# A minibinder against a DUF302 domain-containing protein

The starting design is a 91-residue minibinder that lays two helices across strands and helices of its target, a DUF302 domain-containing protein.

Target sequence: MTYYNSKTIKAEAIDEVRKLVEAALKDEGFGILTEIDIQATMKKKLDKEYPPYLILGACNPVFADKVLQEEPHIGVLLPCNVIIREIGQKKYEVSAMDPAAAMSAVKNKNIEPLASEVGEMLTRMLSKL

Starting design: GELSPLDAELLRRFLPSLEQMKEAIRELRRSGREPAARFVLADAKMLGRFYYDLLSEAFRESPAARREFFEAFAAAAGMSVEEARRIFEHQ

Predicted starting complex, target first:
Amino acid sequence: MTYYNSKTIKAEAIDEVRKLVEAALKDEGFGILTEIDIQATMKKKLDKEYPPYLILGACNPVFADKVLQEEPHIGVLLPCNVIIREIGQKKYEVSAMDPAAAMSAVKNKNIEPLASEVGEMLTRMLSKL
Amino acid sequence: GELSPLDAELLRRFLPSLEQMKEAIRELRRSGREPAARFVLADAKMLGRFYYDLLSEAFRESPAARREFFEAFAAAAGMSVEEARRIFEHQ
């Protein structure tokens, strides 16, 4: 079971892709709460050159509330990450976690329909890119 | 002084996240969803720790950037600037 789904898009820079991802996530009720710039971080911490790579912590607050009520420990798997990385010249991959795969270790039947619904939202987000 | 280009980029990535978290917390509390609001606040603290540790040396040389960091975090977290400083600067 693959733990993510991806879409490849052409763009001039990673921030162009980020704007598209942010808009597509907003259409599904997700905000970007956290953002880690892997390229800048690895340069700062390790003096290593990485291609552009962003980790975006996406959260739909209504769904976060529901899953936290059903399984308080689920917070160790939140927020739903979406990544953007350069994979070639003017070529970017956007990947979103697959909640069904990521939450498969959660032994709680009440989570399954919520994870499925989030998965459909993230799949629709990718389709809009 | 001014931040290096690398340190400026790190700060530029962090500050908008704080604004989005602030708005999320306010909306969740207005809707009566305090557990979700506390979850977002915990994320803000963890992300703030991550970026503060990356930028702490630069902040010694740029009081303006340090002030901007703490003011933005305090606003997002709903605390005083002094409380924010204590979270990150261990006094």

All structures and binding outcomes here are computed predictions, not measurements.

On the binder's first helix, Leu6 and Leu10 rest against target Ala40 and Lys44, and Asp7 pairs with that lysine. Binder Arg13 forms salt bridges with target Asp15, Glu35 and Asp37, with binder Glu9 also near Asp37. Farther along, Gln20, Met21 and Leu28 meet target Ile32, Leu33 and Pro61, respectively. The second helix sets Phe39, Val40, Leu47, Phe50 and Leu54 against the target.

Each step tests replacements in the best binder so far, called the incumbent.

## S17M+D43W

Should S17M+D43W be adopted, the target is predicted to be held more weakly. Binder Ser17 and Asp43 only graze the target around Thr34, and the variant cannot be placed reliably. Larger side chains may crowd this strand, though neither is tested alone. The starting design stays.

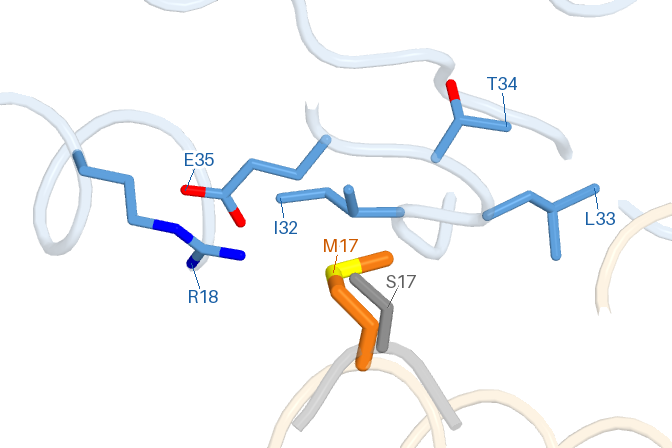
S17M near target Leu33, Thr34 and Glu35, with the old side chain gray, the new one orange and target residues blue. The close-ups each come from a single predicted structure, whose polar contacts are dashed; the text follows the consensus of the predictions, so the two can differ.

## L47M

The L47M variant seems, in prediction, to bind about as strongly as the incumbent. Methionine covers target Thr34 as leucine does, suggesting that a similar nonpolar side chain suffices, although binder Leu54 loses contact with target Lys44. Leucine is retained.

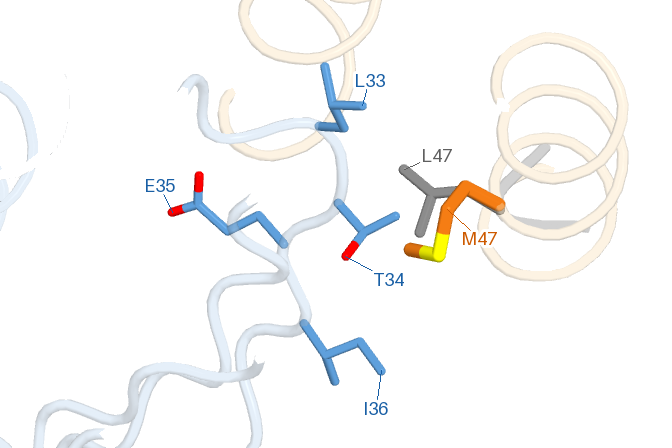
L47M beside target Thr34 and Ile36.

## Q20F

Consider Q20F, which is predicted to hurt binding greatly. Binder Gln20 lies against target Ile32, whereas the phenylalanine variant has no dependable bound arrangement. A rigid, nonpolar ring may fit this site poorly, and it is not kept.

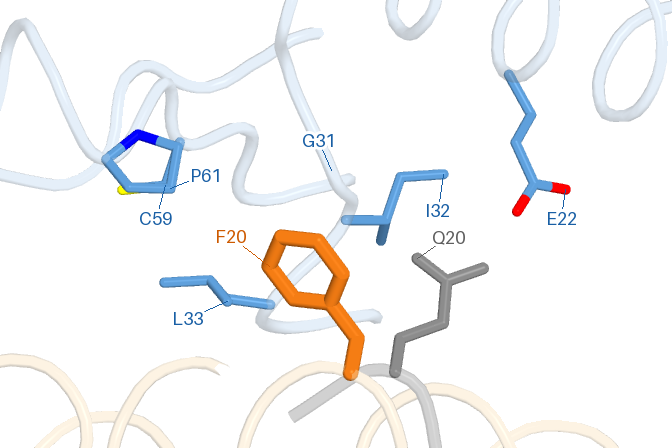
Q20F with target Glu22, Ile32 and Leu33.

## Q20R+L28Y

Computed binding by the Q20R+L28Y variant surpasses that of the incumbent. Binder Arg20 keeps the contact with target Ile32, hydrogen-bonds to its backbone and forms a salt bridge with Glu35, despite the target's positive Arg18 nearby. Tyr28 takes over leucine's contact with target Pro61, while binder Ala36 parts from target Asp65.

The new polar bonds offer a plausible explanation, but the two replacements are not tested separately. Both are carried forward.

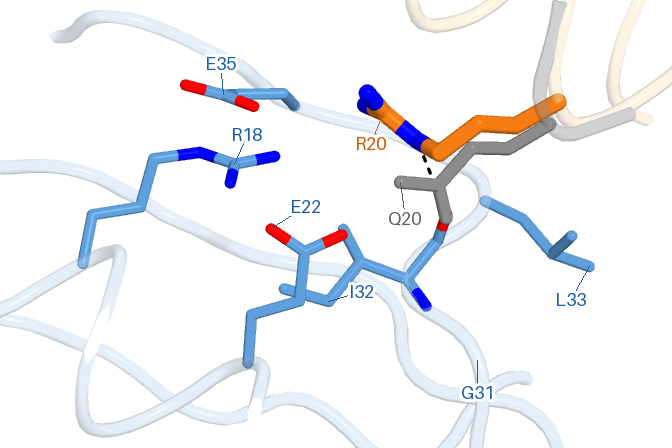
Q20R among target Arg18, Glu22, Ile32 and Glu35.

## L6M+D7K

Carrying L6M+D7K, the binder forms a far weaker predicted interaction than the incumbent. Leu6 normally lies against target Ala40, Lys43 and Lys44, and Asp7 pairs with Lys44. The variant's placement is uncertain. Lys7 could turn attraction into repulsion, though Met6 may contribute, and the pair is dropped.

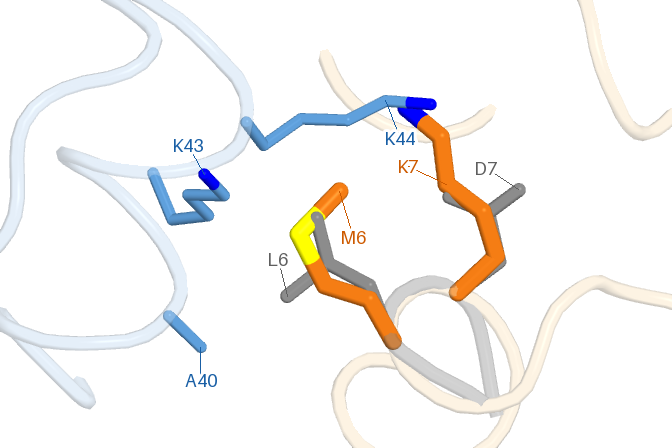
L6M+D7K laid onto the earlier design's pose, beside target Ala40, Lys43 and Lys44.

## L47G

L47G, compared with the incumbent, produces looser modelled binding. Glycine has no side chain to cover target Thr34 and makes no lasting contact. Since methionine is tolerated, the position appears to need some nonpolar bulk. Leu47 stays.

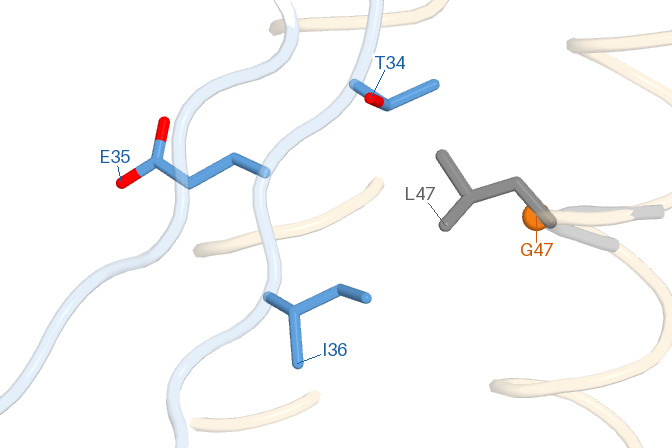
L47G opposite target Thr34, Glu35 and Ile36.

## E9R

Should E9R be adopted, the target is expected to be held much more tightly. Binder Glu9 places a negative charge near target Asp37. Arg9 instead forms a salt bridge with it, hydrogen-bonds to target Gln39 and leans on Ala40. Binder Ala36 also regains contact with target Asp65.

One replacement thus removes a likely repulsion and supplies an attraction, which probably explains the size of the gain. Arg9 joins the incumbent.

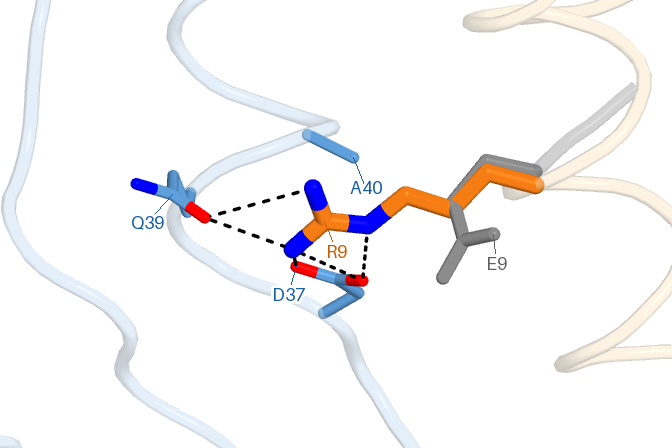
E9R with target Asp37, Gln39 and Ala40.

## L10V+A24E

It seems from the computation that L10V+A24E binds far less strongly than the incumbent. The shorter Val10 scarcely reaches target Ala40 and Lys44, while Glu24 brings a charge near the target's nonpolar Leu33 and Pro61, where alanine only brushes Leu33. Binder Arg9 and Phe39 also lose packing against target Ala40 and Pro79, respectively. Either replacement could be responsible, and neither is kept.

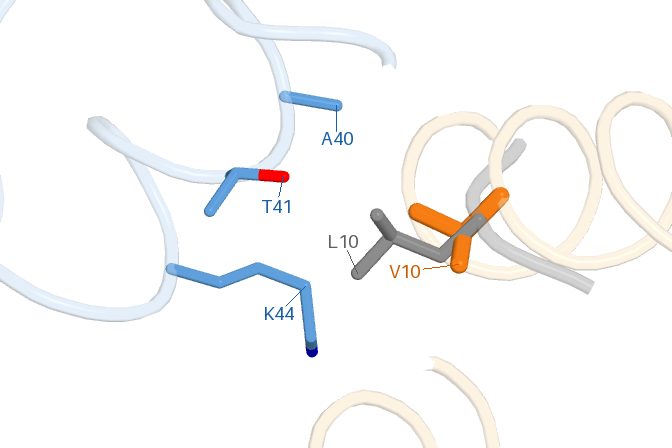
L10V facing target Ala40, Thr41 and Lys44.

## M21F

Take M21F, which sharply reduces predicted binding. Phenylalanine keeps methionine's contact with target Leu33 and adds Thr34. Binder Arg20 gains a salt bridge to target Glu22, and Tyr28 a hydrogen bond to the backbone of target Pro61.

However, binder Leu6, Arg9 and Leu10 lose packing against target Lys43, Ala40 and Lys44, respectively. The ring may lever the start of the helix away, at a cost exceeding the local gains. Met21 remains.

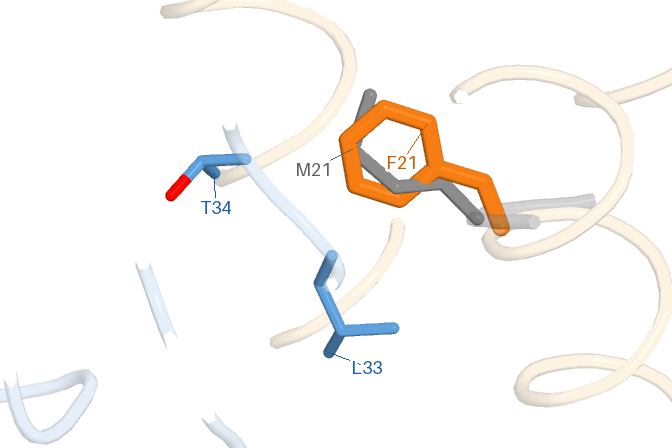
M21F against target Leu33 and Thr34.

## D7Y

Predicted binding by the D7Y variant trails far behind that of the incumbent. Tyrosine lacks the charge for Asp7's salt bridge to target Lys44, and no trustworthy bound structure emerges. This single replacement suggests that the charge pair is an important anchor, although added bulk may also matter. Asp7 is retained.

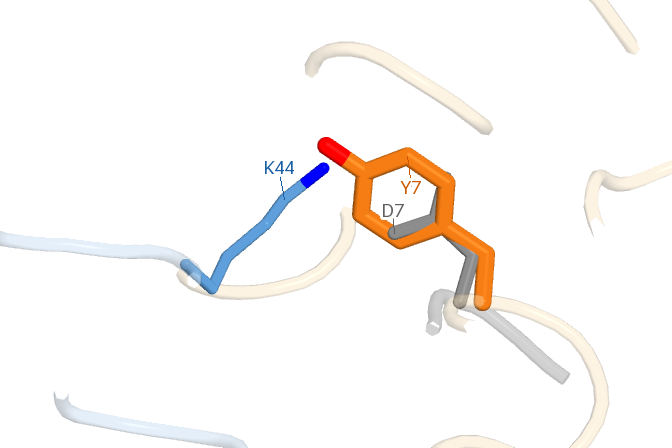
D7Y superimposed on the earlier design's pose, near target Lys44.

## L10E+M21I

Carrying L10E+M21I, the binder is modelled to interact far more weakly than the incumbent. Glu10 still meets target Ala40 and adds hydrogen bonds to Thr41, but gives up leucine's packing against Lys44. Ile21 still touches target Leu33, while binder Ala36 leaves target Asp65. The hydrogen bonds may not repay the cost of taking a carboxylate out of water, though isoleucine's branching could also contribute. Both are set aside.

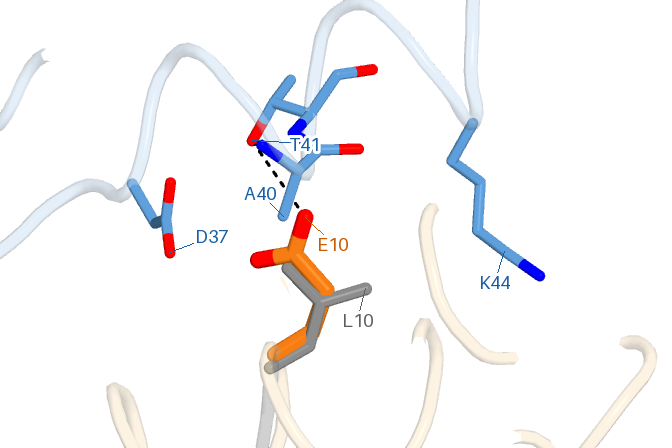
L10E among target Asp37, Ala40, Thr41 and Lys44.

## Y28T

Y28T, set against the incumbent, produces roughly equivalent predicted binding. Tyrosine rests on target Pro61, whereas threonine only skims it, so the ring's contact appears to contribute little. The incumbent keeps Tyr28.

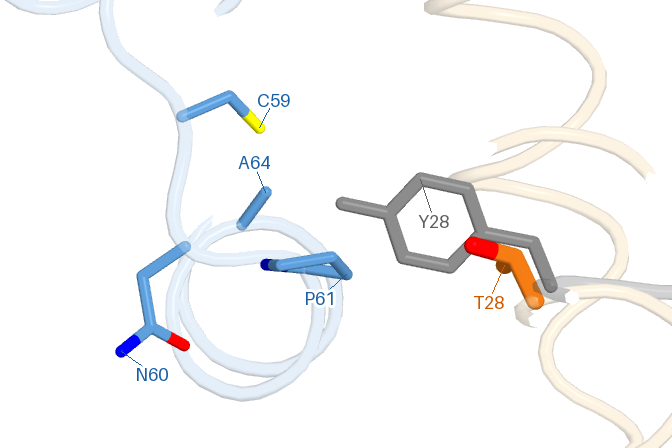
Y28T near target Asn60, Pro61 and Ala64.

## A24G+L47W

Should A24G+L47W be adopted, the predicted hold on the target is much weaker. Gly24 loses alanine's light contact with target Leu33. Trp47 extends leucine's reach from target Thr34 to Ile36, and binder Met21 gains contact with Thr34. These contacts do not explain the loss. Glycine may destabilize the helix, or tryptophan may crowd the interface, and neither is carried forward.

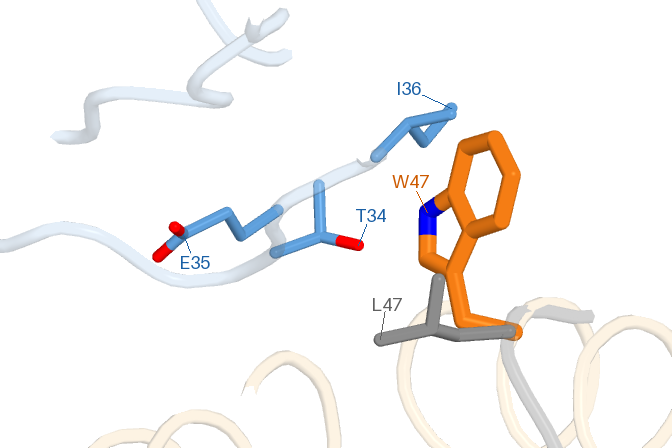
L47W beside target Thr34, Glu35 and Ile36.

## L6P+R13K

The L6P+R13K variant appears, as modelled, to bind far less strongly than the incumbent. Its position on the target is unresolved. Proline may disturb the helix where Leu6 meets target Ala40, Lys43 and Lys44. Lysine keeps Arg13's charge but lacks the broad guanidinium group, which may be needed to engage target Asp15, Glu35 and Asp37 together. The effects cannot be separated, and the incumbent stands.

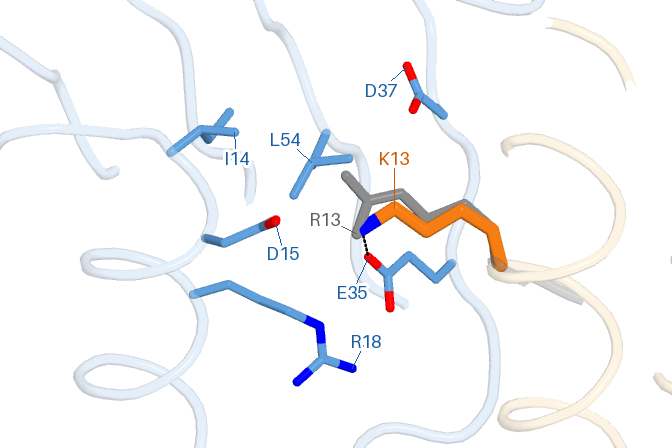
R13K with target Asp15, Arg18, Glu35 and Asp37.

## R13M+R20F

Now consider R13M+R20F, which severely harms computed binding. Both binder arginines form salt bridges with target Glu35, and Arg13 also reaches Asp15 and Asp37. The variant yields no convincing complex, plausibly because nonpolar side chains cannot replace those charge pairs. Each replacement's share is unknown, although phenylalanine at position 20 also fares poorly alone in Q20F. Both arginines stay.

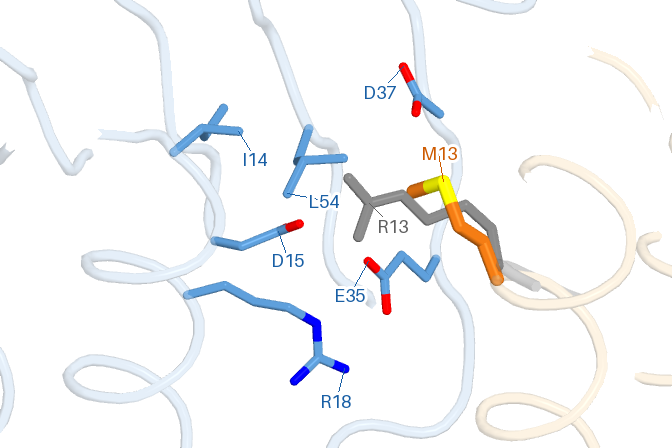
R13M laid onto the earlier design's pose, among target Asp15, Glu35 and Asp37.

## Y28L+D43Q

Predicted binding by the Y28L+D43Q variant exceeds that of the incumbent. Leu28, the starting residue, rests on target Pro61 as tyrosine does. Gln43, like aspartate, only brushes target Thr34 and Pro79, and now also Leu78. The contacts offer little explanation. Removing a charge beside a largely nonpolar patch may help, but neither replacement is isolated. Both enter the incumbent.

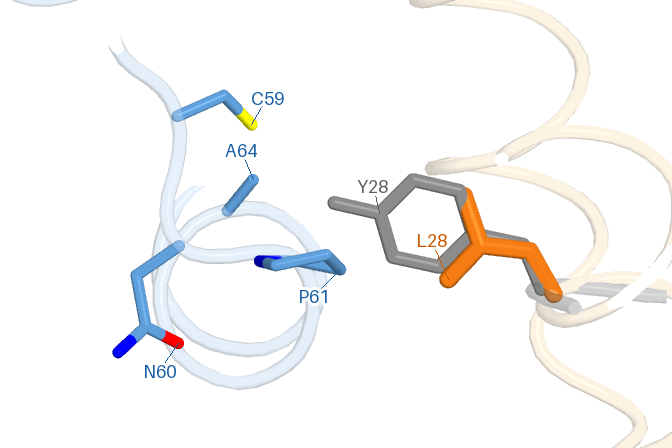
Y28L beside target Asn60, Pro61 and Ala64.

## F50S+L54W

Carrying F50S+L54W, the binder has a far weaker computed interaction than the incumbent. Ser50 forfeits phenylalanine's packing against target Ile36 and Thr41. Trp54 retains leucine's contacts with target Thr41 and Lys45 but loses Lys44. Lost nonpolar packing at either position is a likely cause, and the pair is rejected.

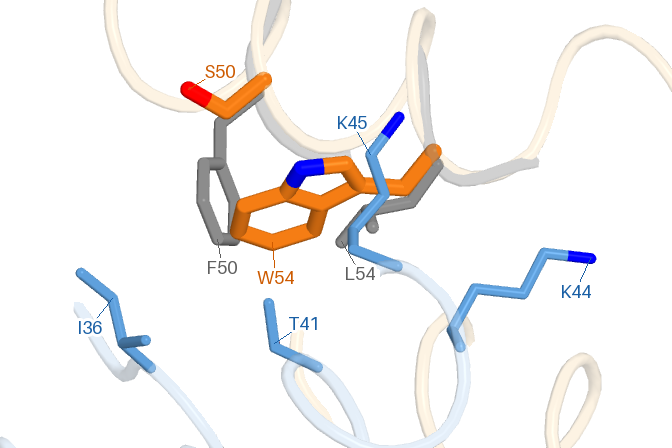
F50S+L54W facing target Ile36, Thr41, Lys44 and Lys45.

## The resulting design: E9R+Q20R+D43Q

The best design of the series differs from the start by E9R+Q20R+D43Q. It is predicted to bind far more strongly, with a confidently modelled interface.

Final sequence: GELSPLDARLLRRFLPSLERMKEAIRELRRSGREPAARFVLAQAKMLGRFYYDLLSEAFRESPAARREFFEAFAAAAGMSVEEARRIFEHQ

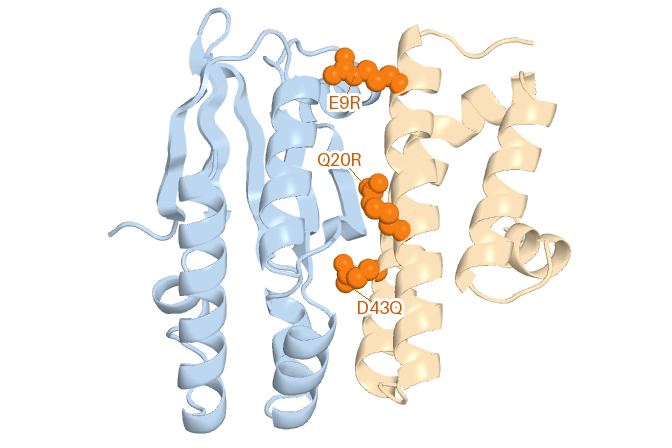
The whole final complex, with the target pale blue, the binder pale orange and the side chains changed by E9R+Q20R+D43Q as orange spheres.

## What the target wants

The predictions favor charge complementarity along the binder's first helix: arginines at positions 9, 13 and 20 facing the acidic patch of target Asp15, Glu35 and Asp37, and aspartate at 7 facing target Lys44.

They also favor nonpolar side chains of fitting size. Binder Leu6, Leu10 and Leu54 lie along the target helix bearing Lys44, while Met21, Val40, Leu47 and Phe50 cover the target strand from Leu33 to Ile36. Methionine serves about equally at 47, position 28 is tolerant, and neutral glutamine at 43 is favored in combination with Leu28.

The predictions disfavor glutamate at binder position 9, tyrosine at 7, phenylalanine at 20 or 21, and glycine at 47. On the less direct evidence of paired replacements, they also discourage shrinking Leu10 or Phe50, placing acids at 10 or 24, and replacing Arg13. Added bulk deserves caution even when it makes new contacts, since it can cost packing elsewhere on the helix.